Target, a nuclear transport factor 2 family protein from Actinomycetes: MSETDELAQLGATVEALAAKVRALEDQVEIAQLVAQYGPAVDSGSGEAAAALWTEDGVFDAIPHLRMEGRDGIVGMVHGSGHQSVIHNGCGHVLTAPHVVVDGDHATGRSHALHLRWDAEAGRFWVFQVSANTWRWVRT

Starting binder, a nanobody numbered sequentially along its chain: QVQLVESGGGLVQPGGSLRLSCAASRSIDDLFSTGWYRQAPGKERESVASHYGNGYTNYADSVKGRFTISRDNAKNTVYLQMNSLKPEDTAVYYCTTYDEMTGEASWGQGTQVTVSS

Predicted starting complex, target first:
Amino acid sequence: MSETDELAQLGATVEALAAKVRALEDQVEIAQLVAQYGPAVDSGSGEAAAALWTEDGVFDAIPHLRMEGRDGIVGMVHGSGHQSVIHNGCGHVLTAPHVVVDGDHATGRSHALHLRWDAEAGRFWVFQVSANTWRWVRT
Amino acid sequence: QVQLVESGGGLVQPGGSLRLSCAASRSIDDLFSTGWYRQAPGKERESVASHYGNGYTNYADSVKGRFTISRDNAKNTVYLQMNSLKPEDTAVYYCTTYDEMTGEASWGQGTQVTVSS
Repeated sequence: MSETDELAQLGATVEALAAKVRALEDQVEIAQLVAQYGPAVDSGSGEAAAALWTEDGVFDAIPHLRMEGRDGIVGMVHGSGHQSVIHNGCGHVLTAPHVVVDGDHATGRSHALHLRWDAEAGRFWVFQVSANTWRWVRT
Repeated sequence: QVQLVESGGGLVQPGGSLRLSCAASRSIDDLFSTGWYRQAPGKERESVASHYGNGYTNYADSVKGRFTISRDNAKNTVYLQMNSLKPEDTAVYYCTTYDEMTGEASWGQGTQVTVSS
């Protein structure tokens, strides 16, 4: 094998490894985004929650509630209903998503547990379990 | 469960206006999120406008600047003011409420809006 052939093979290997690193970084970054959701909405910070979405991002609680754009996310988190839930005690616990990355886009699925405080029983209980579908884009 | 009854739909020419009303069967207060959805023939239901309480609202891009959601808690009524109507706004419009504390969602039976020349 010539010295030129060895350099070409090394270049191809480096390029392949760089692609794998980018794919792994995407998985870690998505995991970090998902992990921030519960703390952001449970603390009542509409801006922190909205920052997890793109400017045109959508949160769709089919069939009854849809938030479009960051302003929609801010509005829902700051809305009277959500704030009341927080004051009574809640937690949004998201499972690690199963993520498929395809270029600048990714899709995934997870569950979320919505926990509520029961003051009479003195404990949290599972108010809702949801199945979540995610779409992520690289910005 | 909250029962919801829509009214105010009808036939209107392009550029016209309509005001939809949605009467709730019991008290709605700032703890309810309210909204309007629409469904055109052969299409999936889509969100039009939402009101989260405390003056926070959200609109679909296709209606922004033309439609205004509002509510009057003393009358247990949600409104959708629709201005500058277009033929593509033709649909059955549904009122919704969502009680964040209980997780209960309610839907009206819908009111037809037809925009044609």

All structures and binding outcomes below were predicted, and none was measured.

## Mutant 1: D30N+N54D

Compared with the starting design, the initial reference, the binder carrying D30N+N54D showed a large loss of predicted affinity. Binder D30 in CDR1 had hydrogen-bonded to target S80 through its backbone, while N54 in CDR2 had engaged the same serine through both backbone and side chain. The mutant could not be placed reliably on the target, and the effects of the two mutations could not be separated. Neither was kept.

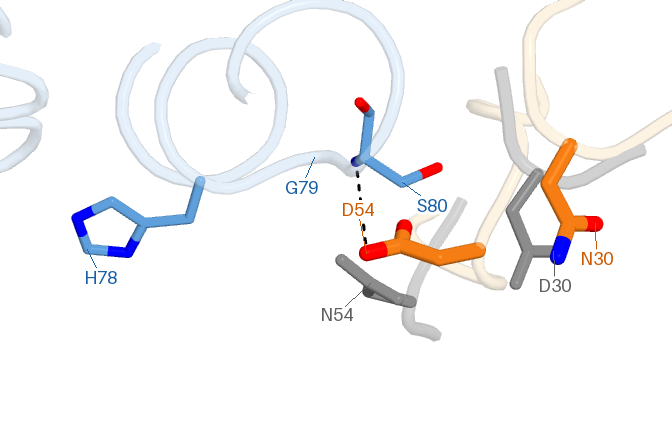
D30N+N54D is shown near target H78, G79 and S80, with old side chains gray, new ones orange and target residues blue. Throughout, dashed lines are the polar contacts of just the one model drawn; only those that persist from model to model count as bonds in the text.

## Mutant 2: Y56Q+A105H

The modelled interaction between the target and the Y56Q+A105H variant suffered, so the reference stood. In CDR2, Y56 had rested against target helix residues G75 and H78, whereas Q56 lay against target E68 and hydrogen-bonded to its backbone. In CDR3, A105 had contacted target H64, but the larger H105 only grazed target P63. The binder shifted, bringing its S33 and Y52 against target H64 and breaking the hydrogen bonds from its D30 and Y37 to target S80 and L65, respectively.

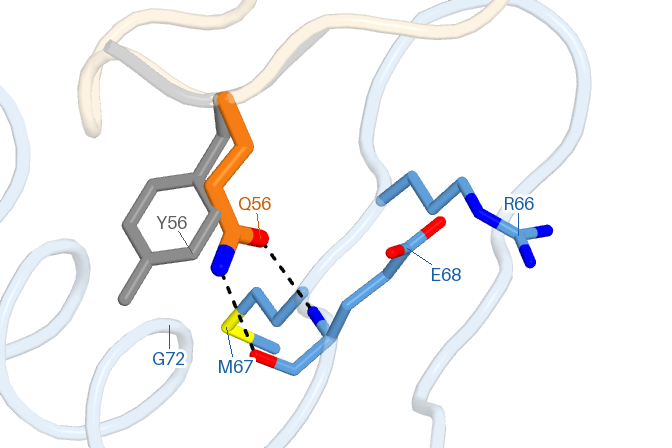
Y56Q is shown near target R66, M67, E68 and G72, with the old binder superimposed on the new pose.

## Mutant 3: N54D

The binder was changed by N54D alone, and severe impairment of predicted binding followed. N54 had hydrogen-bonded to target S80, but with aspartate no credible complex emerged. Aspartate has nearly the same shape, which suggested that the site needed the amide's hydrogen-bond donor or tolerated negative charge poorly. N54D was discarded, and was sufficient to account for the result of mutant 1.

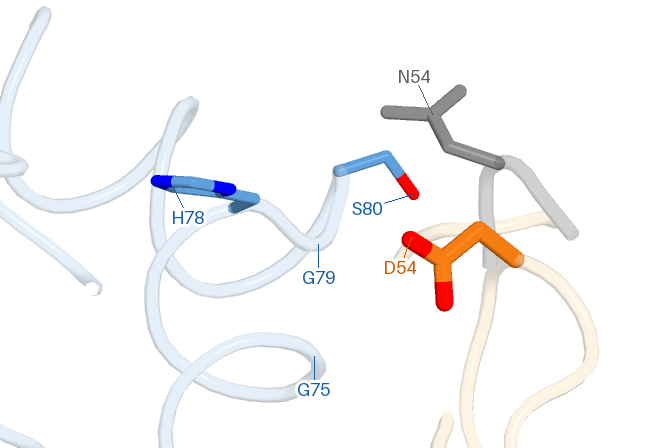
N54D is shown beside target G75, H78, G79 and S80.

## Mutant 4: G53L+Y56I

Relative to the reference, the binder carrying G53L+Y56I showed a large drop in computed affinity and was rejected. Binder G53 had lightly touched target G79 and S80, and Y56 had covered target G75 and H78. The mutant had no dependable binding mode. Leucine may have crowded or strained the CDR2 turn, or branched isoleucine may have been a poor substitute for the flat ring.

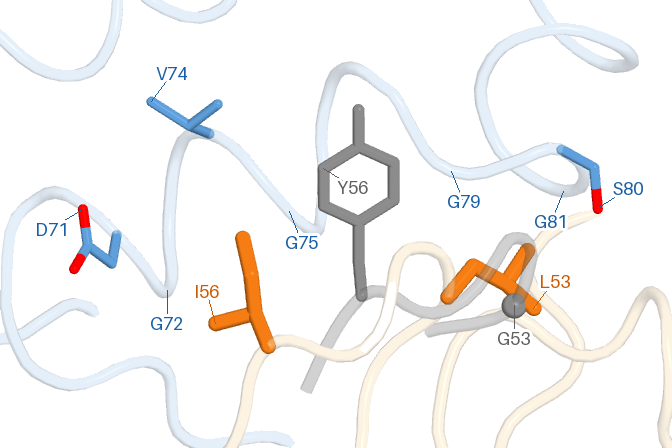
G53L+Y56I is shown with target residues including V74, G75, G79 and S80.

## Mutant 5: Y52Q

The predicted interaction between the target and the Y52Q variant suffered greatly. Y52 in CDR2 had nestled among target L65, M67, G75 and M76, hydrogen-bonding to the backbone of target R66 and pairing its own backbone with that of target S80. Glutamine gave no reliable placement, probably because a smaller, polar side chain could not fill this hydrophobic patch. Tyrosine was retained.

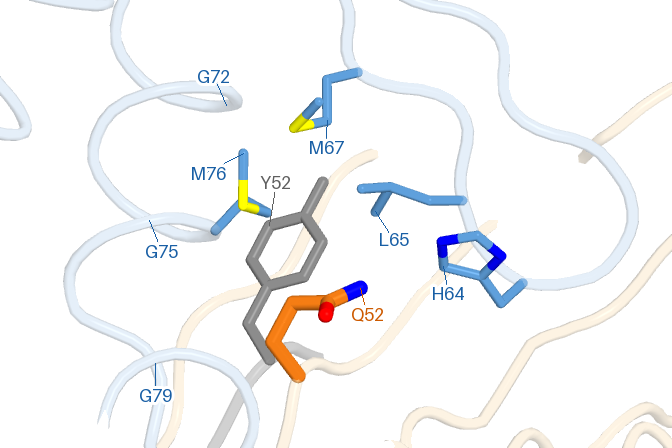
Y52Q is shown among target L65, M67, G75 and M76.

## Mutant 6: D30S+Y56Q

Changing the binder by D30S+Y56Q had essentially no net effect on predicted binding, and the reference was kept. Binder S30 lost the backbone hydrogen bond to target S80, and Q56 again exchanged target G75 and H78 for E68. In the shifted pose, binder F32 met target L65 and M76, and binder S33 hydrogen-bonded to the target H64 backbone. These gains may have offset losses at binder Y37, S47 and Y52. Since Y56Q was tolerated here, A105H became the likelier liability in mutant 2, although compensation by D30S was not excluded.

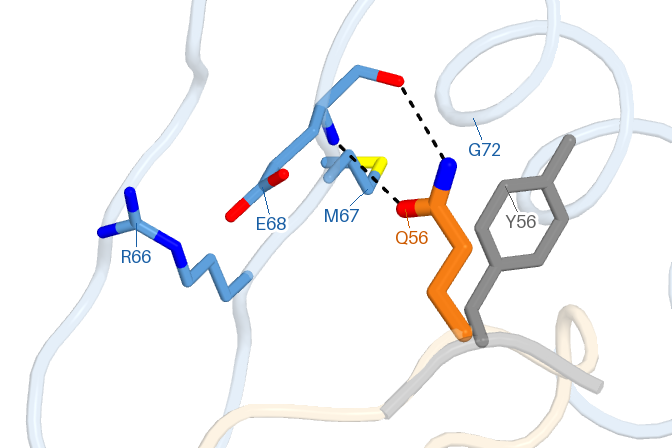
Y56Q is shown with target R66, M67, E68 and G72, the old binder overlaid on the new pose.

## Mutant 7: L31T+S50Y

In comparison to the reference, the binder carrying L31T+S50Y showed a gain in predicted affinity. Position 31 in CDR1 stayed peripheral, near target G81 and S84. In CDR2, S50 had only brushed target R66, whereas Y50 lay along target strand residues H64 and L65 and hydrogen-bonded to their backbone. Binder D30 and Y52 gained backbone hydrogen bonds with target G81, while binder Y37 lost its bond to target L65.

Tyrosine suits an exposed strand because its ring supplies packing and its hydroxyl can satisfy free backbone groups. S50Y was thus the more plausible cause, though it was not tested alone. The double mutant became the reference.

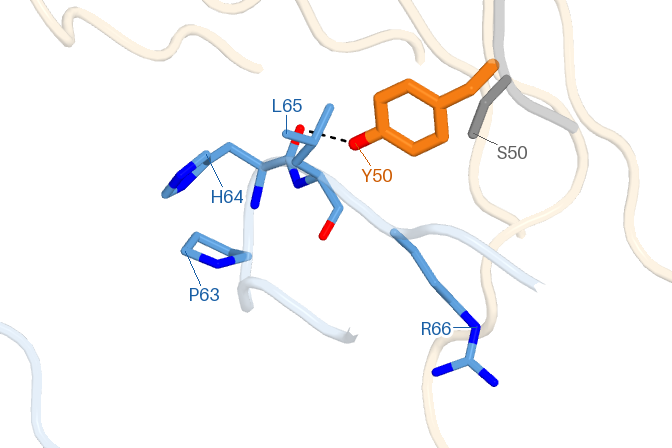
S50Y is shown alongside target P63, H64, L65 and R66.

## Mutant 8: Y56M

The computed interaction between the target and the Y56M variant suffered heavily, and the mutation was dropped. Y56 had spanned target G75, H78 and G79, whereas methionine reached V74 and G75. Binder D30 and Y52 lost their backbone hydrogen bonds to target S80, and Y52 also left target L65. The broad ring may have steadied the binder at the end of this helix in a way that a flexible chain could not.

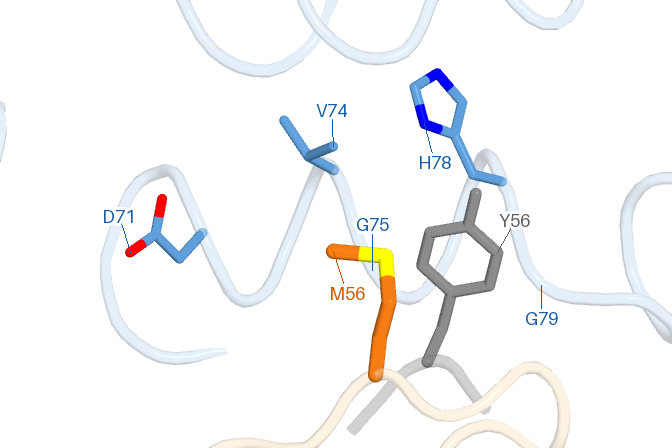
Y56M is shown against target V74, G75, H78 and G79.

## Mutant 9: A105G

The binder was changed by A105G, and enhancement of predicted binding followed. The alanine in CDR3 had pressed against target H64, which glycine scarcely reached. In exchange, binder T96 hydrogen-bonded to H64, framework residue W107 gained contact with it, and binder Y98 met target L65, although binder N54 lost its backbone bond to target S80. Removing the methyl group apparently let neighbouring residues settle around the histidine. A105G joined L31T+S50Y in the reference.

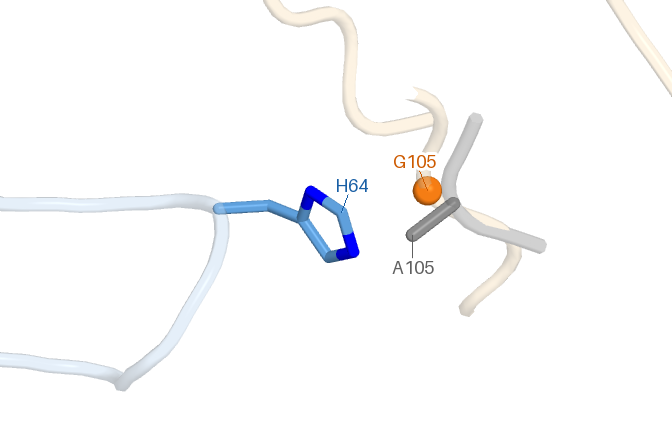
A105G is shown next to target H64.

## Mutant 10: Y52R

Against the reference, the binder carrying Y52R showed a large loss of expected affinity and was set aside. Y52 had still occupied the patch formed by target L65, M67, G75 and M76, but the arginine mutant yielded no trustworthy complex. As with glutamine, a polar, nonaromatic side chain appeared ill suited to this surface, and burying a charge would have added to the cost.

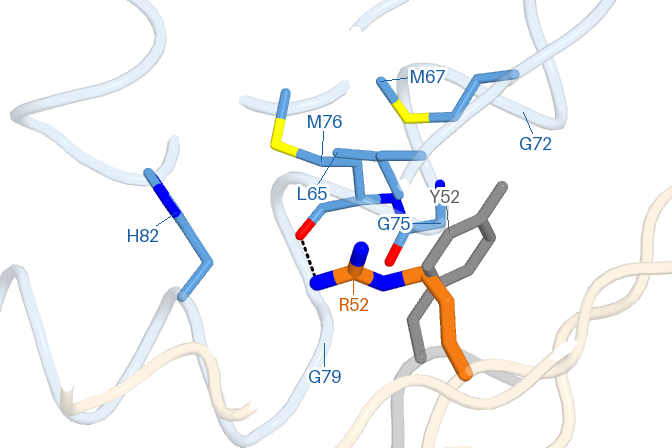
Y52R is shown among target L65, M67, M76 and H82.

## Mutant 11: G105L

The modelled interaction between the target and the G105L variant suffered. Leucine made the direct contact with target H64 that glycine largely lacked. However, binder Y50 lost its hydrogen bond to the target L65 backbone, binder S47 lost its bonds to target R66 and E68, and binder D61 approached the similarly charged E68. Added bulk seemed to disturb the fit along the strand, despite new hydrogen bonds from binder Y37 and N54. Glycine was retained.

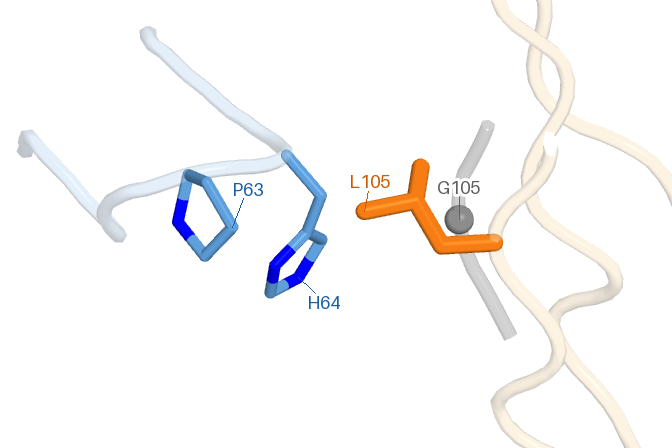
G105L is shown beside target P63 and H64.

## Mutant 12: Y50Q+Y52L

Changing the binder by Y50Q+Y52L impaired predicted binding, and neither mutation was adopted. Q50 still touched target L65 but lacked the tyrosine's hydrogen bonds to the strand. L52 kept target M67, G75 and the backbone bond with S80, but gave up L65, M76 and the bond to R66. Unlike Y52Q and Y52R, this mutant retained a defined pose, suggesting that a hydrophobic residue could partly replace Y52. The cost of each mutation was not resolved.

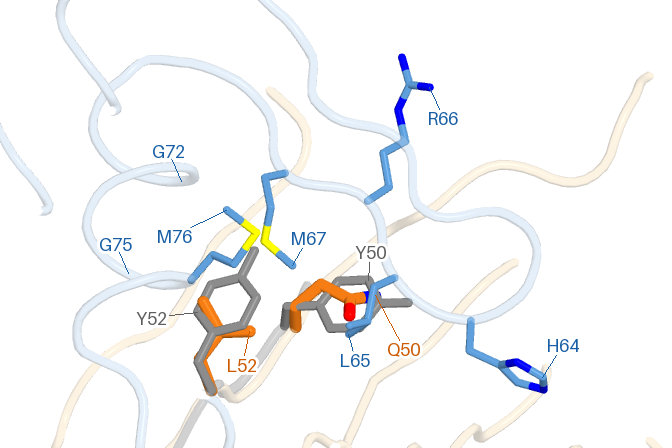
Y50Q+Y52L is shown with target H64, L65, R66, M67, G75 and M76.

## Mutant 13: N58D+S106H

Compared with the reference, the binder carrying N58D+S106H showed a steep fall in predicted affinity and was rejected. In CDR2, D58 stayed against target G72 but lost the hydrogen bond that N58 had made to the target E68 backbone. In CDR3, H106 formed a backbone hydrogen bond to target H64, which S106 had only skimmed, while binder Y50 lost part of its hold on target H64 and L65. Replacing a donor with a carboxylate near an acidic residue was a plausible cause, but N58D was not isolated.

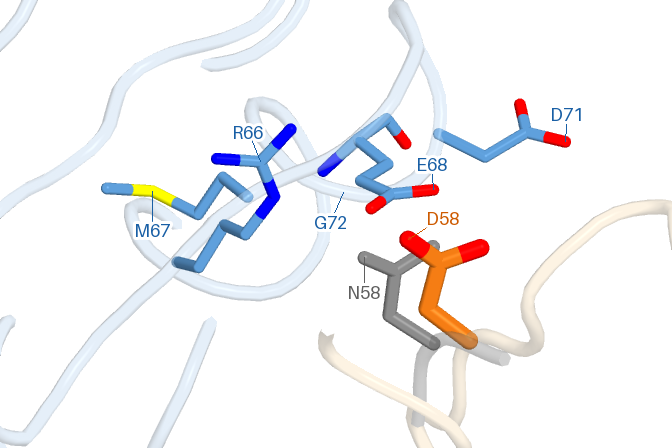
N58D is shown near target R66, M67, E68, D71 and G72.

## Mutant 14: G105M+S106M

The computed interaction between the target and the G105M+S106M variant weakened, leaving the reference unchanged. Both original residues had only grazed target H64. M105 now lay against target P63 and H64, while M106 made no lasting contact. The hydrogen bond from binder T96 to target H64 and the contact of binder Y98 with target L65, both gained with A105G, disappeared. This again suggested that bulk at position 105 displaced more useful interactions.

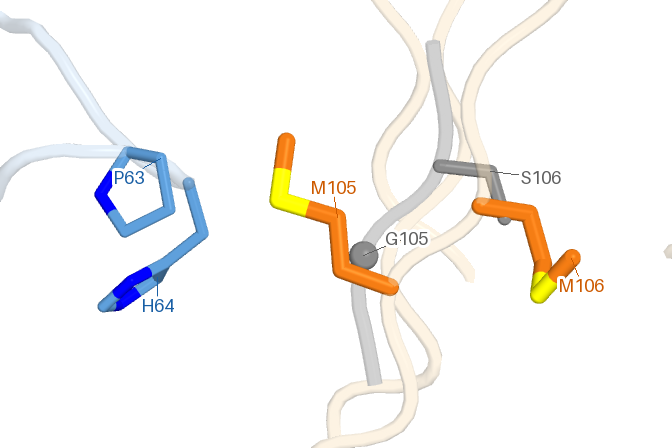
G105M+S106M is shown next to target P63 and H64.

## Mutant 15: Y56R

The binder was changed by Y56R, and predicted binding was severely impaired. Tyrosine had lain across target G75, H78 and G79, whereas the arginine mutant could not be positioned with confidence. Glycines leave a flat, exposed backbone surface, which probably suited a ring better than a long, charged chain. Y56 was kept.

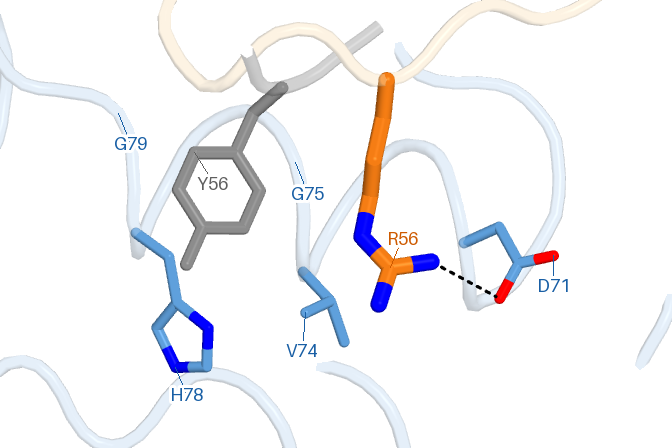
Y56R is shown by target D71, V74, G75, H78 and G79.

## Mutant 16: E100D+T102I

Relative to the reference, the binder carrying E100D+T102I showed no appreciable change in predicted affinity and was not carried forward. In CDR3, D100 preserved the contact with target G81 and the hydrogen bond to target R116. That bond came from the binder backbone, which may explain why shortening the side chain mattered little. Binder residue 102 only brushed target F127, whether threonine or isoleucine.

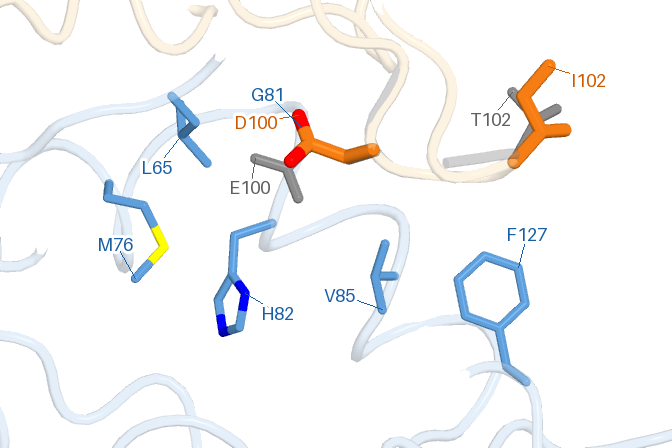
E100D+T102I is shown with target G81, H82, V85 and F127.

## Mutant 17: S33D+E100Q

The predicted interaction between the target and the S33D+E100Q variant benefited, and both mutations entered the reference. In CDR1, D33 rested against target L65, which serine had hardly reached. Q100 kept the contact with target G81 and the backbone hydrogen bond to target R116. Closer packing at position 33 or removal of charge at position 100 may have helped, but the contacts did not clearly explain the gain, as aspartate is an unlikely partner for leucine.

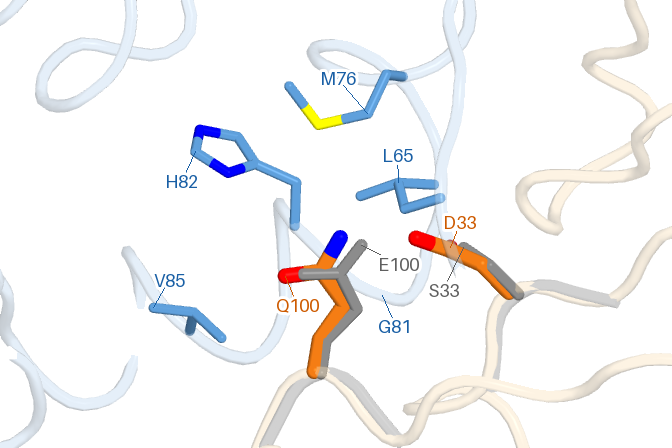
S33D+E100Q is shown with target L65, M76, G81, H82 and V85.

## Final design and target preferences

The best design carried L31T+S33D+S50Y+E100Q+A105G. Its interface was modelled with confidence, and its predicted binding was far better than that of the starting nanobody.

Final sequence: QVQLVESGGGLVQPGGSLRLSCAASRSIDDTFDTGWYRQAPGKERESVAYHYGNGYTNYADSVKGRFTISRDNAKNTVYLQMNSLKPEDTAVYYCTTYDQMTGEGSWGQGTQVTVSS

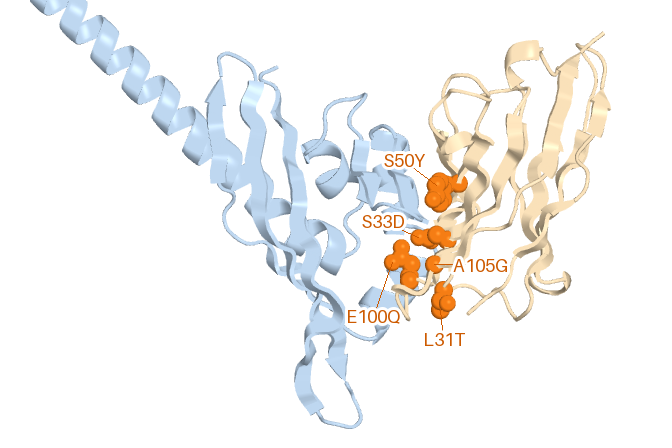
The whole final complex is shown with the target pale blue, the binder pale orange and the side chains that differ from the start as orange spheres.

The predictions favored an interface built on three CDR2 tyrosines: Y50 along the target H64–R66 strand, Y52 in the hydrophobic patch of target L65, M67 and M76, and Y56 across target G75, H78 and G79. They also favored neutral amides at binder positions 54 and 58, facing target S80 and the E68 backbone. In CDR3, glycine was preferred at 105, apparently leaving room for binder T96, Y98 and W107 around target H64. Binder residues 100 and 101 held target R116 through their backbones, and position 100 accepted glutamate, aspartate or glutamine. T31, D33 and Q100 were supported only as members of paired mutations.

The predictions disfavored polar or charged replacements for binder Y52, aspartate at 54 and possibly 58, and bulky side chains at 105. Methionine and arginine at 56 were strongly disfavored, and glutamine there broke even only alongside D30S, in a shifted pose.